The target was a lumazine-binding protein from Flavobacteriaceae.

Target sequence: MQRITIDATGKASIREQDFDEFLKALVSIPKTVTFKETIKSYSIQIDGPMANVWTPYEFSRDGKVDHCGVNSFQLFKDGENWKIIYIIDTGLKDGCARGEN

Starting antibody Fv, numbered sequentially along each chain: VH: DVQLQESGPSLVKPSQTLSLTCSVTGDSIYSGSWSWIRKFPGNRLEYMGYVNYRGFTYYNPSLKSRISITRDTSKNQYYLDLNSVTTEDTATYYCANFTGLYWGQGTLVTVSA VL: DIVLTQSPATLSVTPGNSVSLSCRASQSVEKYLHWYQQKSHESPRLLIKAATELLSGIPSRFSGSGSGTDFTLSINSVETEDFGMYFCQQIDSSPDTFGGGTKLEIK

Folding the sequences together gives this model.
Amino acid sequence: MQRITIDATGKASIREQDFDEFLKALVSIPKTVTFKETIKSYSIQIDGPMANVWTPYEFSRDGKVDHCGVNSFQLFKDGENWKIIYIIDTGLKDGCARGEN
Amino acid sequence: DVQLQESGPSLVKPSQTLSLTCSVTGDSIYSGSWSWIRKFPGNRLEYMGYVNYRGFTYYNPSLKSRISITRDTSKNQYYLDLNSVTTEDTATYYCANFTGLYWGQGTLVTVSA
Amino acid sequence: DIVLTQSPATLSVTPGNSVSLSCRASQSVEKYLHWYQQKSHESPRLLIKAATELLSGIPSRFSGSGSGTDFTLSINSVETEDFGMYFCQQIDSSPDTFGGGTKLEIK
């Protein structure tokens, strides 16, 4: 998978990240109030055996939003099961709430 | 139980890069977020930055041109690199998890010629 | 950066008495303030998160109060193991910042 990072000048770049490692991290997040990832919404588009999913997310530390971003999933229907074939995401510390900093 | 342990040199010369390792045992680091914090002589604490569970990094603006925090989940370790050090970077360096529940013992790094 | 001012710098107390430690923020941090204890030659230990939430395993004689800019750590009937440094940390605004600490010592 890939991750988009934005530097202090606003320049974007792409970094590689291990896909299985990222999935393990997401499902292994402790179910405590100390930190929590929240999917805010999802938009799904399907064309036959292809789909994409756009999911804004927030991450909180002790109830305080720490950063936010978007997951972009590309999926393939393999038989009866949808499989994730690609993920790209962003993570931003500033501007997480619309109209709020 | 989760345990963190800092390792690296105790003496670094000015203008060099300070490089530290935090070894984590008792849990895997791939699901957590991990911080570096330092304590200066005189008991002033400074939050340096962290690497999160997504691999994103956030740095104290006072350090962002000099600091790099990375991780290696296969070794269950994360790292601090601080470039272009001066004597003002002399401090005890701690690794800690993001929520502050687990801290290493700290390692004193002295920057002197 | 948000400045946290801890007072007093040193607090001397006879075991069995109660004390209160102050942390004041230069701007509101809402409830997003933590308290740590650090004894000589030890790492910091988280006592209180989010101003008032006592961590599991921390004695009930510790409590936290306050919100916004004024915060208090209270220790009811101080015990000999309670002596050491106490720090507050705000997590409301980046970068996280710490107070200068209060040393709790035997009178």

All structures and binding outcomes here were predicted by computation, not measured in an assay.

The first variant changed heavy-chain Ser33 to Phe and Arg54 to Lys, and was predicted to bind more weakly than the start, which remained the working design. Ser33 had made no steady contact, whereas Arg54 had formed salt bridges with target Glu37 and Asp89 and hydrogen bonds with Tyr57 and Asn71. The variant could not be placed reliably, leaving the responsible change unclear.

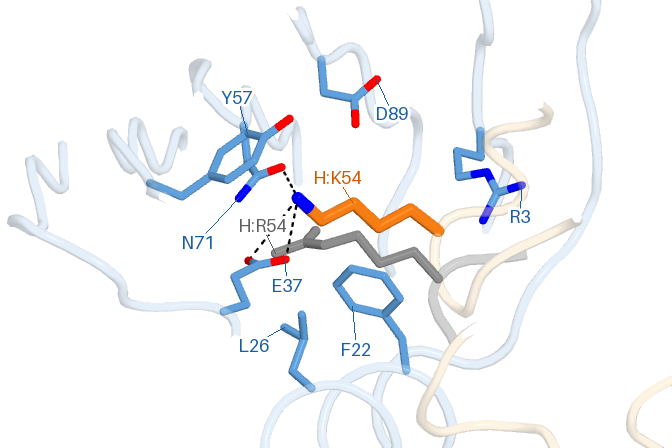
Heavy-chain Arg54 to Lys near target Glu37, Tyr57 and Asp89, with the old side chain gray, the new orange and target residues blue. Each close-up shows one of several predicted models, with close polar atoms joined by dashes; the text follows the consensus of the predictions, so the two can differ.

With light-chain Ile91 to Asp and Asp96 to Tyr, predicted binding dropped. Ile91 had rested against target Arg61 while Asp96 paired with its charge. No dependable complex emerged, but a relocated carboxylate may have been a poor substitute for that arrangement.

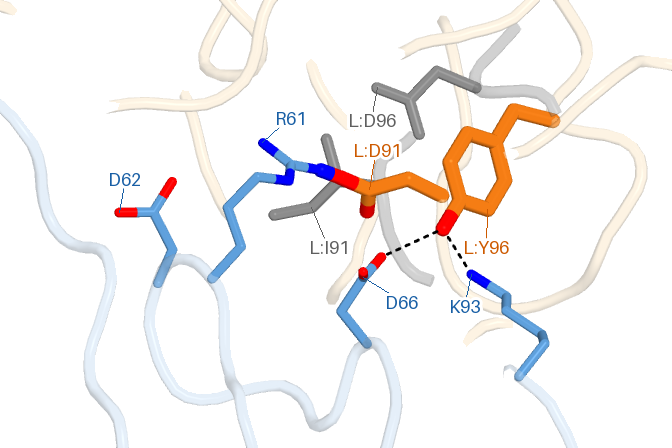
Light-chain Ile91 to Asp and Asp96 to Tyr near target Arg61.

Heavy-chain Asn52 to Ser and Tyr53 to Phe left computed affinity about level and were not kept. Ser52 only grazed target His67, to which Asn52 had hydrogen-bonded. Phe53 lost the hydrogen bond to target Glu37, but preserved the ring's packing and reached Phe35, which heavy-chain Thr99 released. Neither hydrogen bond appeared essential.

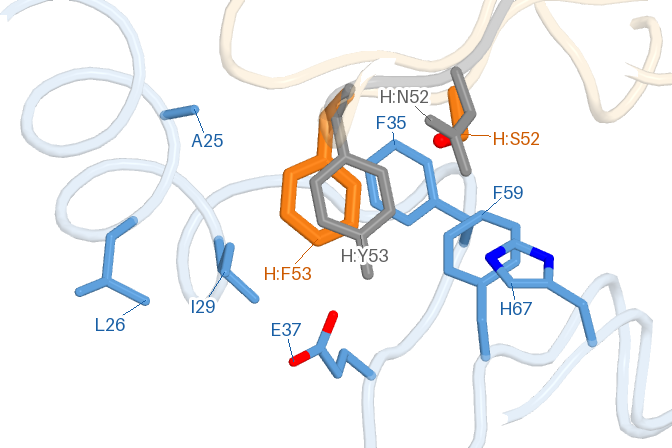
Heavy-chain Asn52 to Ser and Tyr53 to Phe near target Phe35, Glu37 and His67.

According to the model, heavy-chain Asn52 to Gly and Tyr53 to Trp decreased binding. Tyr53 had fitted among target Ala25, Ile29, Glu37 and Phe59. The new geometry was uncertain, although the larger ring might have crowded this site, or glycine might have loosened the loop.

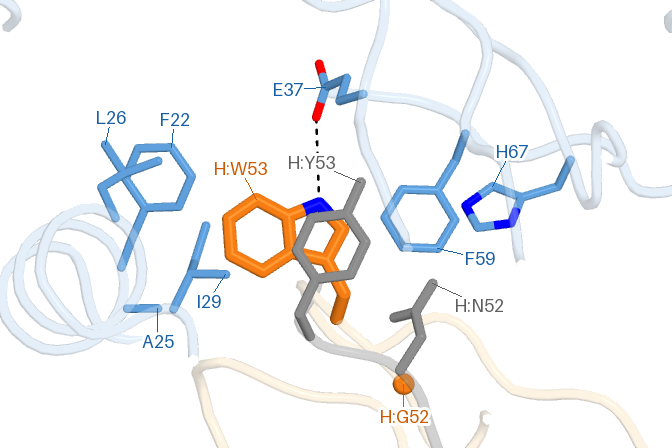
Heavy-chain Asn52 to Gly and Tyr53 to Trp near target Ile29, Phe59 and His67.

A variant carrying heavy-chain Tyr53 to Gly and Arg54 to Gln was predicted to bind more weakly than the working design. It found no convincing placement, plausibly because neighboring CDR-H2 positions had lost both an aromatic ring and the charge facing target Glu37 and Asp89.

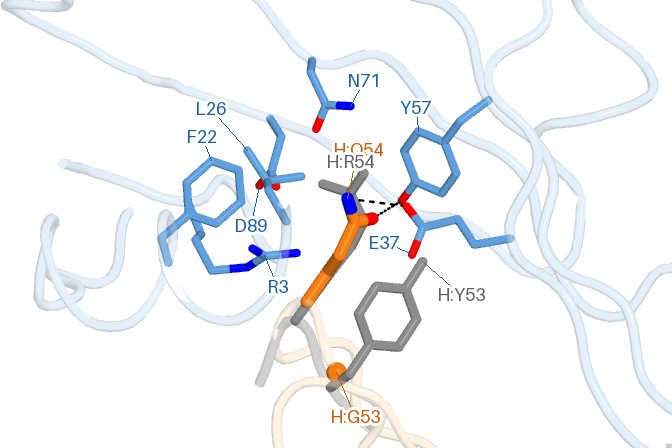
Heavy-chain Tyr53 to Gly and Arg54 to Gln near target Phe22, Glu37 and Asp89.

Given light-chain Ile91 to Tyr and Asp96 to Tyr, expected binding fell sharply. The aliphatic packing group and acidic partner of target Arg61 both became bulky neutral rings. Crowding and lost charge pairing were possible causes, though no reliable structure showed either.

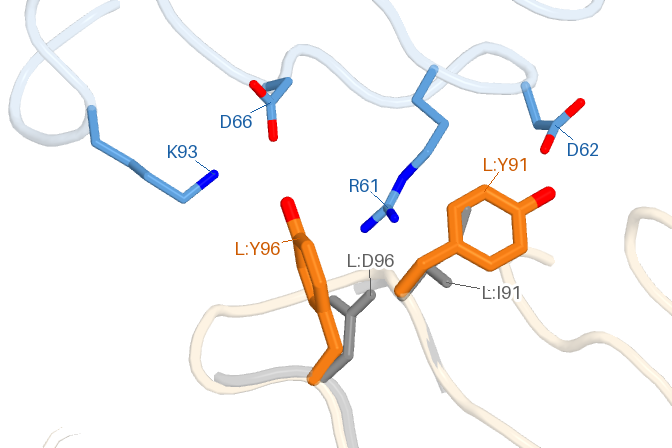
Light-chain Ile91 to Tyr and Asp96 to Tyr, laid onto the earlier design's pose near target Arg61.

Heavy-chain Phe56 to Asn and Phe98 to Tyr lowered computed affinity. Phe56 had covered target Arg3, Thr5 and Asp89 through Gly91, while Phe98 had lain against Phe59, Arg61 and Asp66. The new contacts were unresolved, so the cost of removing one ring could not be separated from that of adding a hydroxyl to the other.

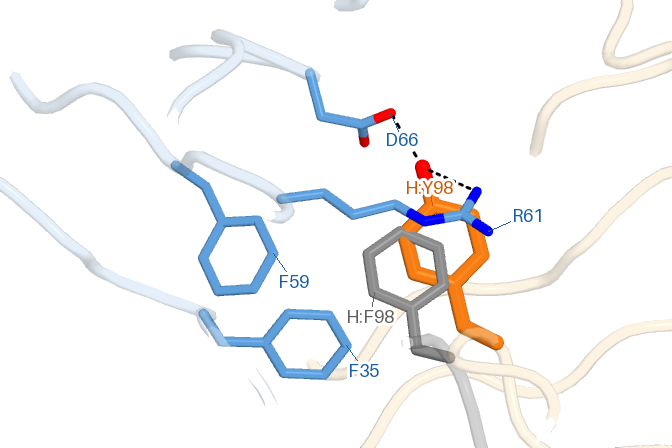
Heavy-chain Phe98 to Tyr near target Phe59, Arg61 and Asp66.

In the model, heavy-chain Tyr53 to Gln and Phe98 to Asp weakened binding. Both rings had touched target Phe59. The complex was poorly defined, but polar replacements probably suited this hydrophobic patch less well, and Asp98 might have repelled target Asp66.

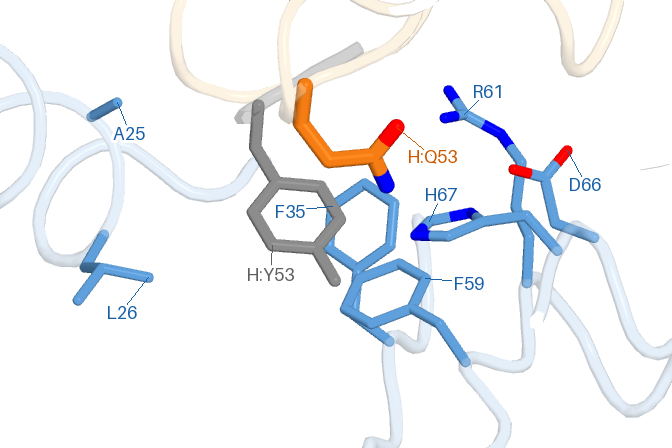
Heavy-chain Tyr53 to Gln near target Ala25, Leu26 and Phe59.

Light-chain His34 to Arg and Asp92 to Phe gave a weaker predicted binder. His34 had hydrogen-bonded to target Asp62, and Asp92 had formed a salt bridge with target Lys64. Phenylalanine could not supply that bridge, and without a trustworthy structure it was unclear whether arginine could reach Asp62 productively.

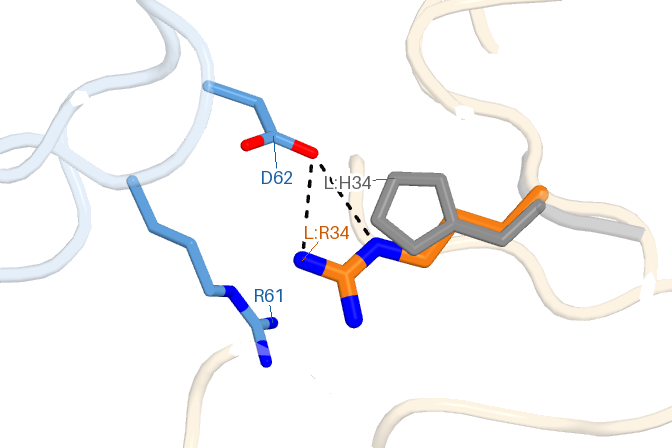
Light-chain His34 to Arg near target Arg61 and Asp62.

With heavy-chain Gly32 to Asn and Arg54 to Lys, predicted binding rose, and both changes entered the working design. Asn32 packed against target Phe35, where glycine had made no steady contact. Lys54 retained the salt bridges to target Glu37 and Asp89, although it lost Tyr57 and sat near the like-charged Arg3. Nearby, heavy-chain Tyr53 gained target Phe35, and heavy-chain Asn52 exchanged its hydrogen bond to target His67 for packing on Phe59. Better coverage of these phenylalanines may have outweighed the losses.

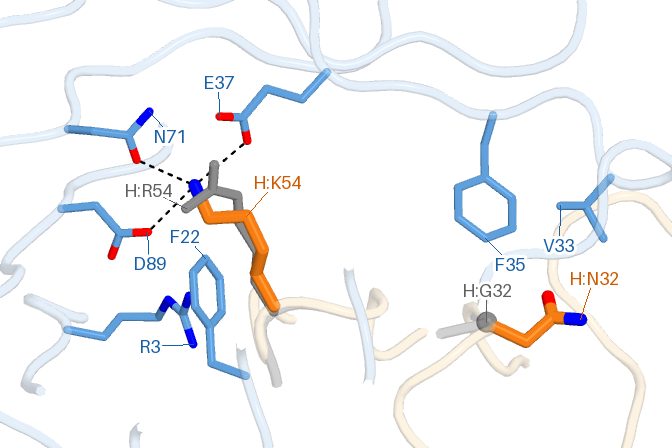
Heavy-chain Gly32 to Asn and Arg54 to Lys near target Phe35, Glu37 and Asp89.

Heavy-chain Tyr30 to Leu and Thr57 to Ile raised computed affinity and were carried forward. Leu30 lay against target Glu21, Lys24 and Ala25 just as tyrosine had, suggesting that this helix did not require a ring. Ile57 reached target Arg15, whereas threonine had lacked a steady partner. That added packing may have helped, even as heavy-chain Tyr53 lost its hydrogen bond to target Glu37, but neither change was tested alone.

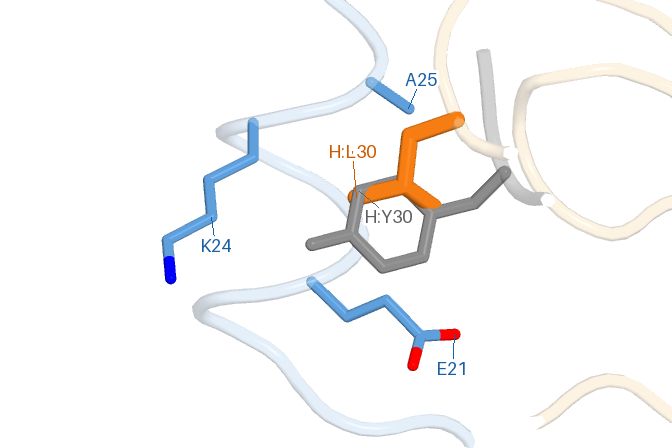
Heavy-chain Tyr30 to Leu near target Glu21, Lys24 and Ala25.

According to the model, heavy-chain Ser33 to Phe and Phe98 to Trp greatly decreased binding. In the working design, both original residues touched target Phe35. Enlarging them together may have overfilled a shared space, although the variant's placement was too uncertain to confirm this.

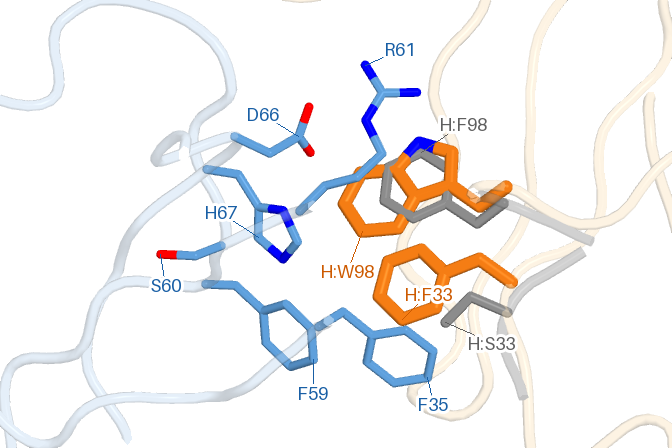
Heavy-chain Ser33 to Phe and Phe98 to Trp near target Phe35, Phe59 and Arg61.

A variant pairing heavy-chain Ser33 to Phe with Lys54 to Arg was predicted to bind far more weakly, and yielded no reliable complex. Arginine had already paired with target Glu37 and Asp89 in the starting design, so suspicion fell more on the bulky ring replacing serine beside target Phe35.

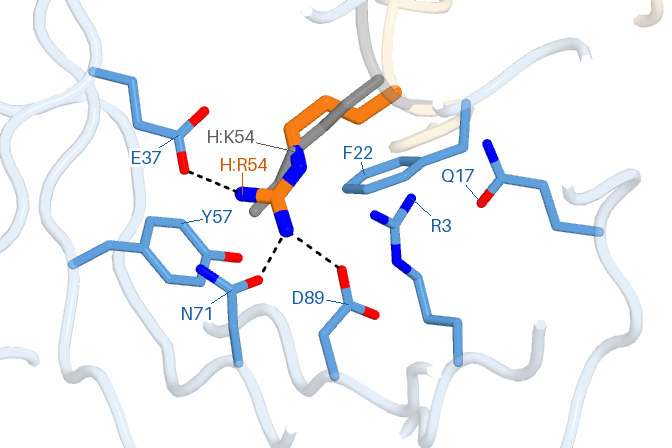
Heavy-chain Lys54 to Arg near target Glu37, Tyr57 and Asp89.

Given heavy-chain Ser33 to Ile and Phe56 to Thr, expected binding dropped steeply. Ser33 had touched target Phe35, and Phe56 had rested on target His67 and Gly91. The new contacts could not be established, but branching at the first position or lost aromatic surface at the second could have contributed.

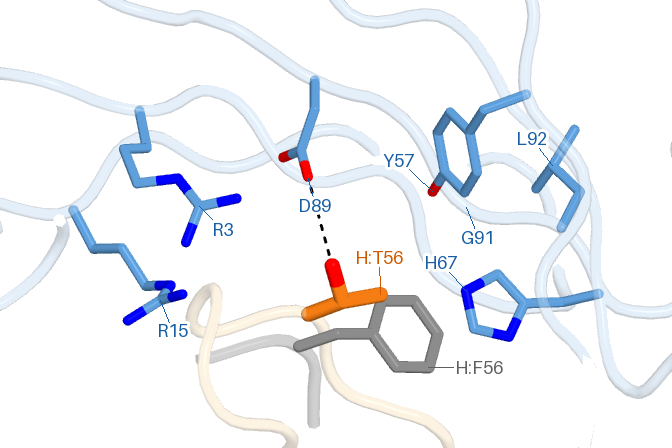
Heavy-chain Phe56 to Thr near target Arg3, His67 and Gly91.

Heavy-chain Ser33 to Phe and Asn52 to Gly reduced computed affinity. Phe33 kept the contact with target Phe35 and added Phe59 and His67, perhaps using room vacated by Asn52. However, Gly52 no longer touched target Phe59, heavy-chain Lys54 lost packing against target Glu37, and heavy-chain Gly55 lost its backbone hydrogen bond to target Arg3. The added packing apparently failed to repay the disturbance to CDR-H2.

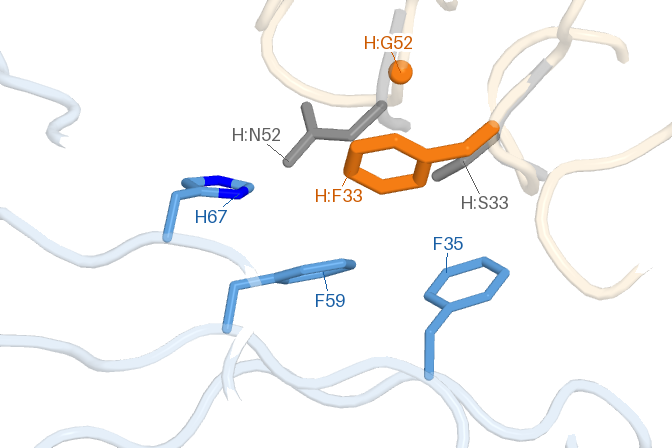
Heavy-chain Ser33 to Phe and Asn52 to Gly near target Phe35, Phe59 and His67.

In the model, heavy-chain Phe98 to Trp and Leu101 to Glu increased binding, and both were kept. Trp98 preserved the contacts with target Phe35, Phe59 and Arg61 and extended to Asp66. Glu101 merely brushed target Thr34, as leucine had brushed Thr32, so its contacts explained little. Elsewhere, light-chain Tyr32 gained a hydrogen bond to the backbone of target Gly63, while heavy-chain Lys54 escaped the nearby charge of target Arg3 but lost its hydrogen bond to Asn71. Tryptophan seemed to fit when heavy-chain position 33 stayed small.

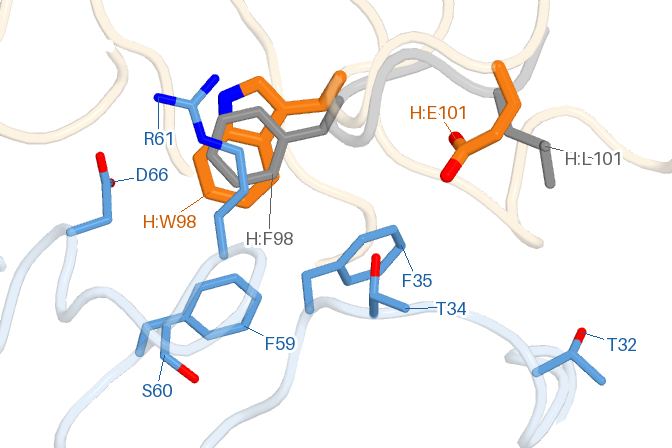
Heavy-chain Phe98 to Trp and Leu101 to Glu near target Thr34, Phe35, Arg61 and Asp66.

This variant was the best overall, combining heavy-chain Leu30, Asn32, Lys54, Ile57, Trp98 and Glu101 with the original light chain. It was predicted to bind far better than the start, with moderate confidence in the modelled interface.

Final design: VH: DVQLQESGPSLVKPSQTLSLTCSVTGDSILSNSWSWIRKFPGNRLEYMGYVNYKGFIYYNPSLKSRISITRDTSKNQYYLDLNSVTTEDTATYYCANWTGEYWGQGTLVTVSA VL: DIVLTQSPATLSVTPGNSVSLSCRASQSVEKYLHWYQQKSHESPRLLIKAATELLSGIPSRFSGSGSGTDFTLSINSVETEDFGMYFCQQIDSSPDTFGGGTKLEIK

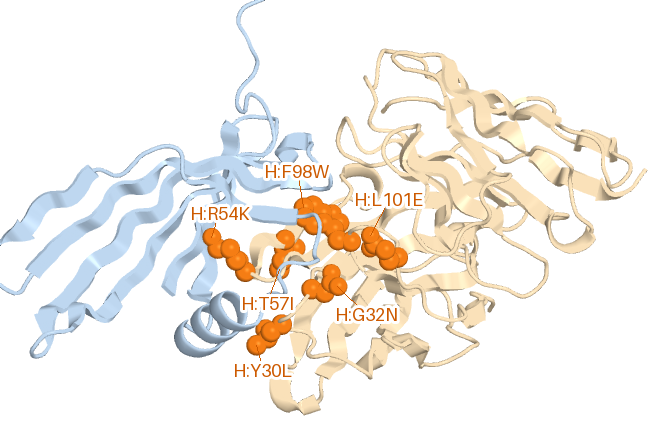
The whole final complex, with the target pale blue, the binder pale orange and side chains differing from the start as orange spheres.

The predictions favored aromatic residues at heavy-chain positions 53 and 98 against target Phe35 and Phe59, supported by compact heavy-chain Asn32, Ser33 and Asn52. They also favored a positive charge at heavy-chain position 54 facing target Glu37, a ring at 56 near target His67 and Gly91, and aliphatic side chains at 30 and 57. On the light chain, they favored keeping Ile91 and Asp96 against target Arg61, His34 beside target Asp62, and Asp92 opposite target Lys64.

They disfavored bulk at heavy-chain position 33, glycine at 52, loss of the rings at 53, 56 or 98, and aromatic replacements for those light-chain aspartates. Because every variant carried paired changes, each single-position preference remained an inference.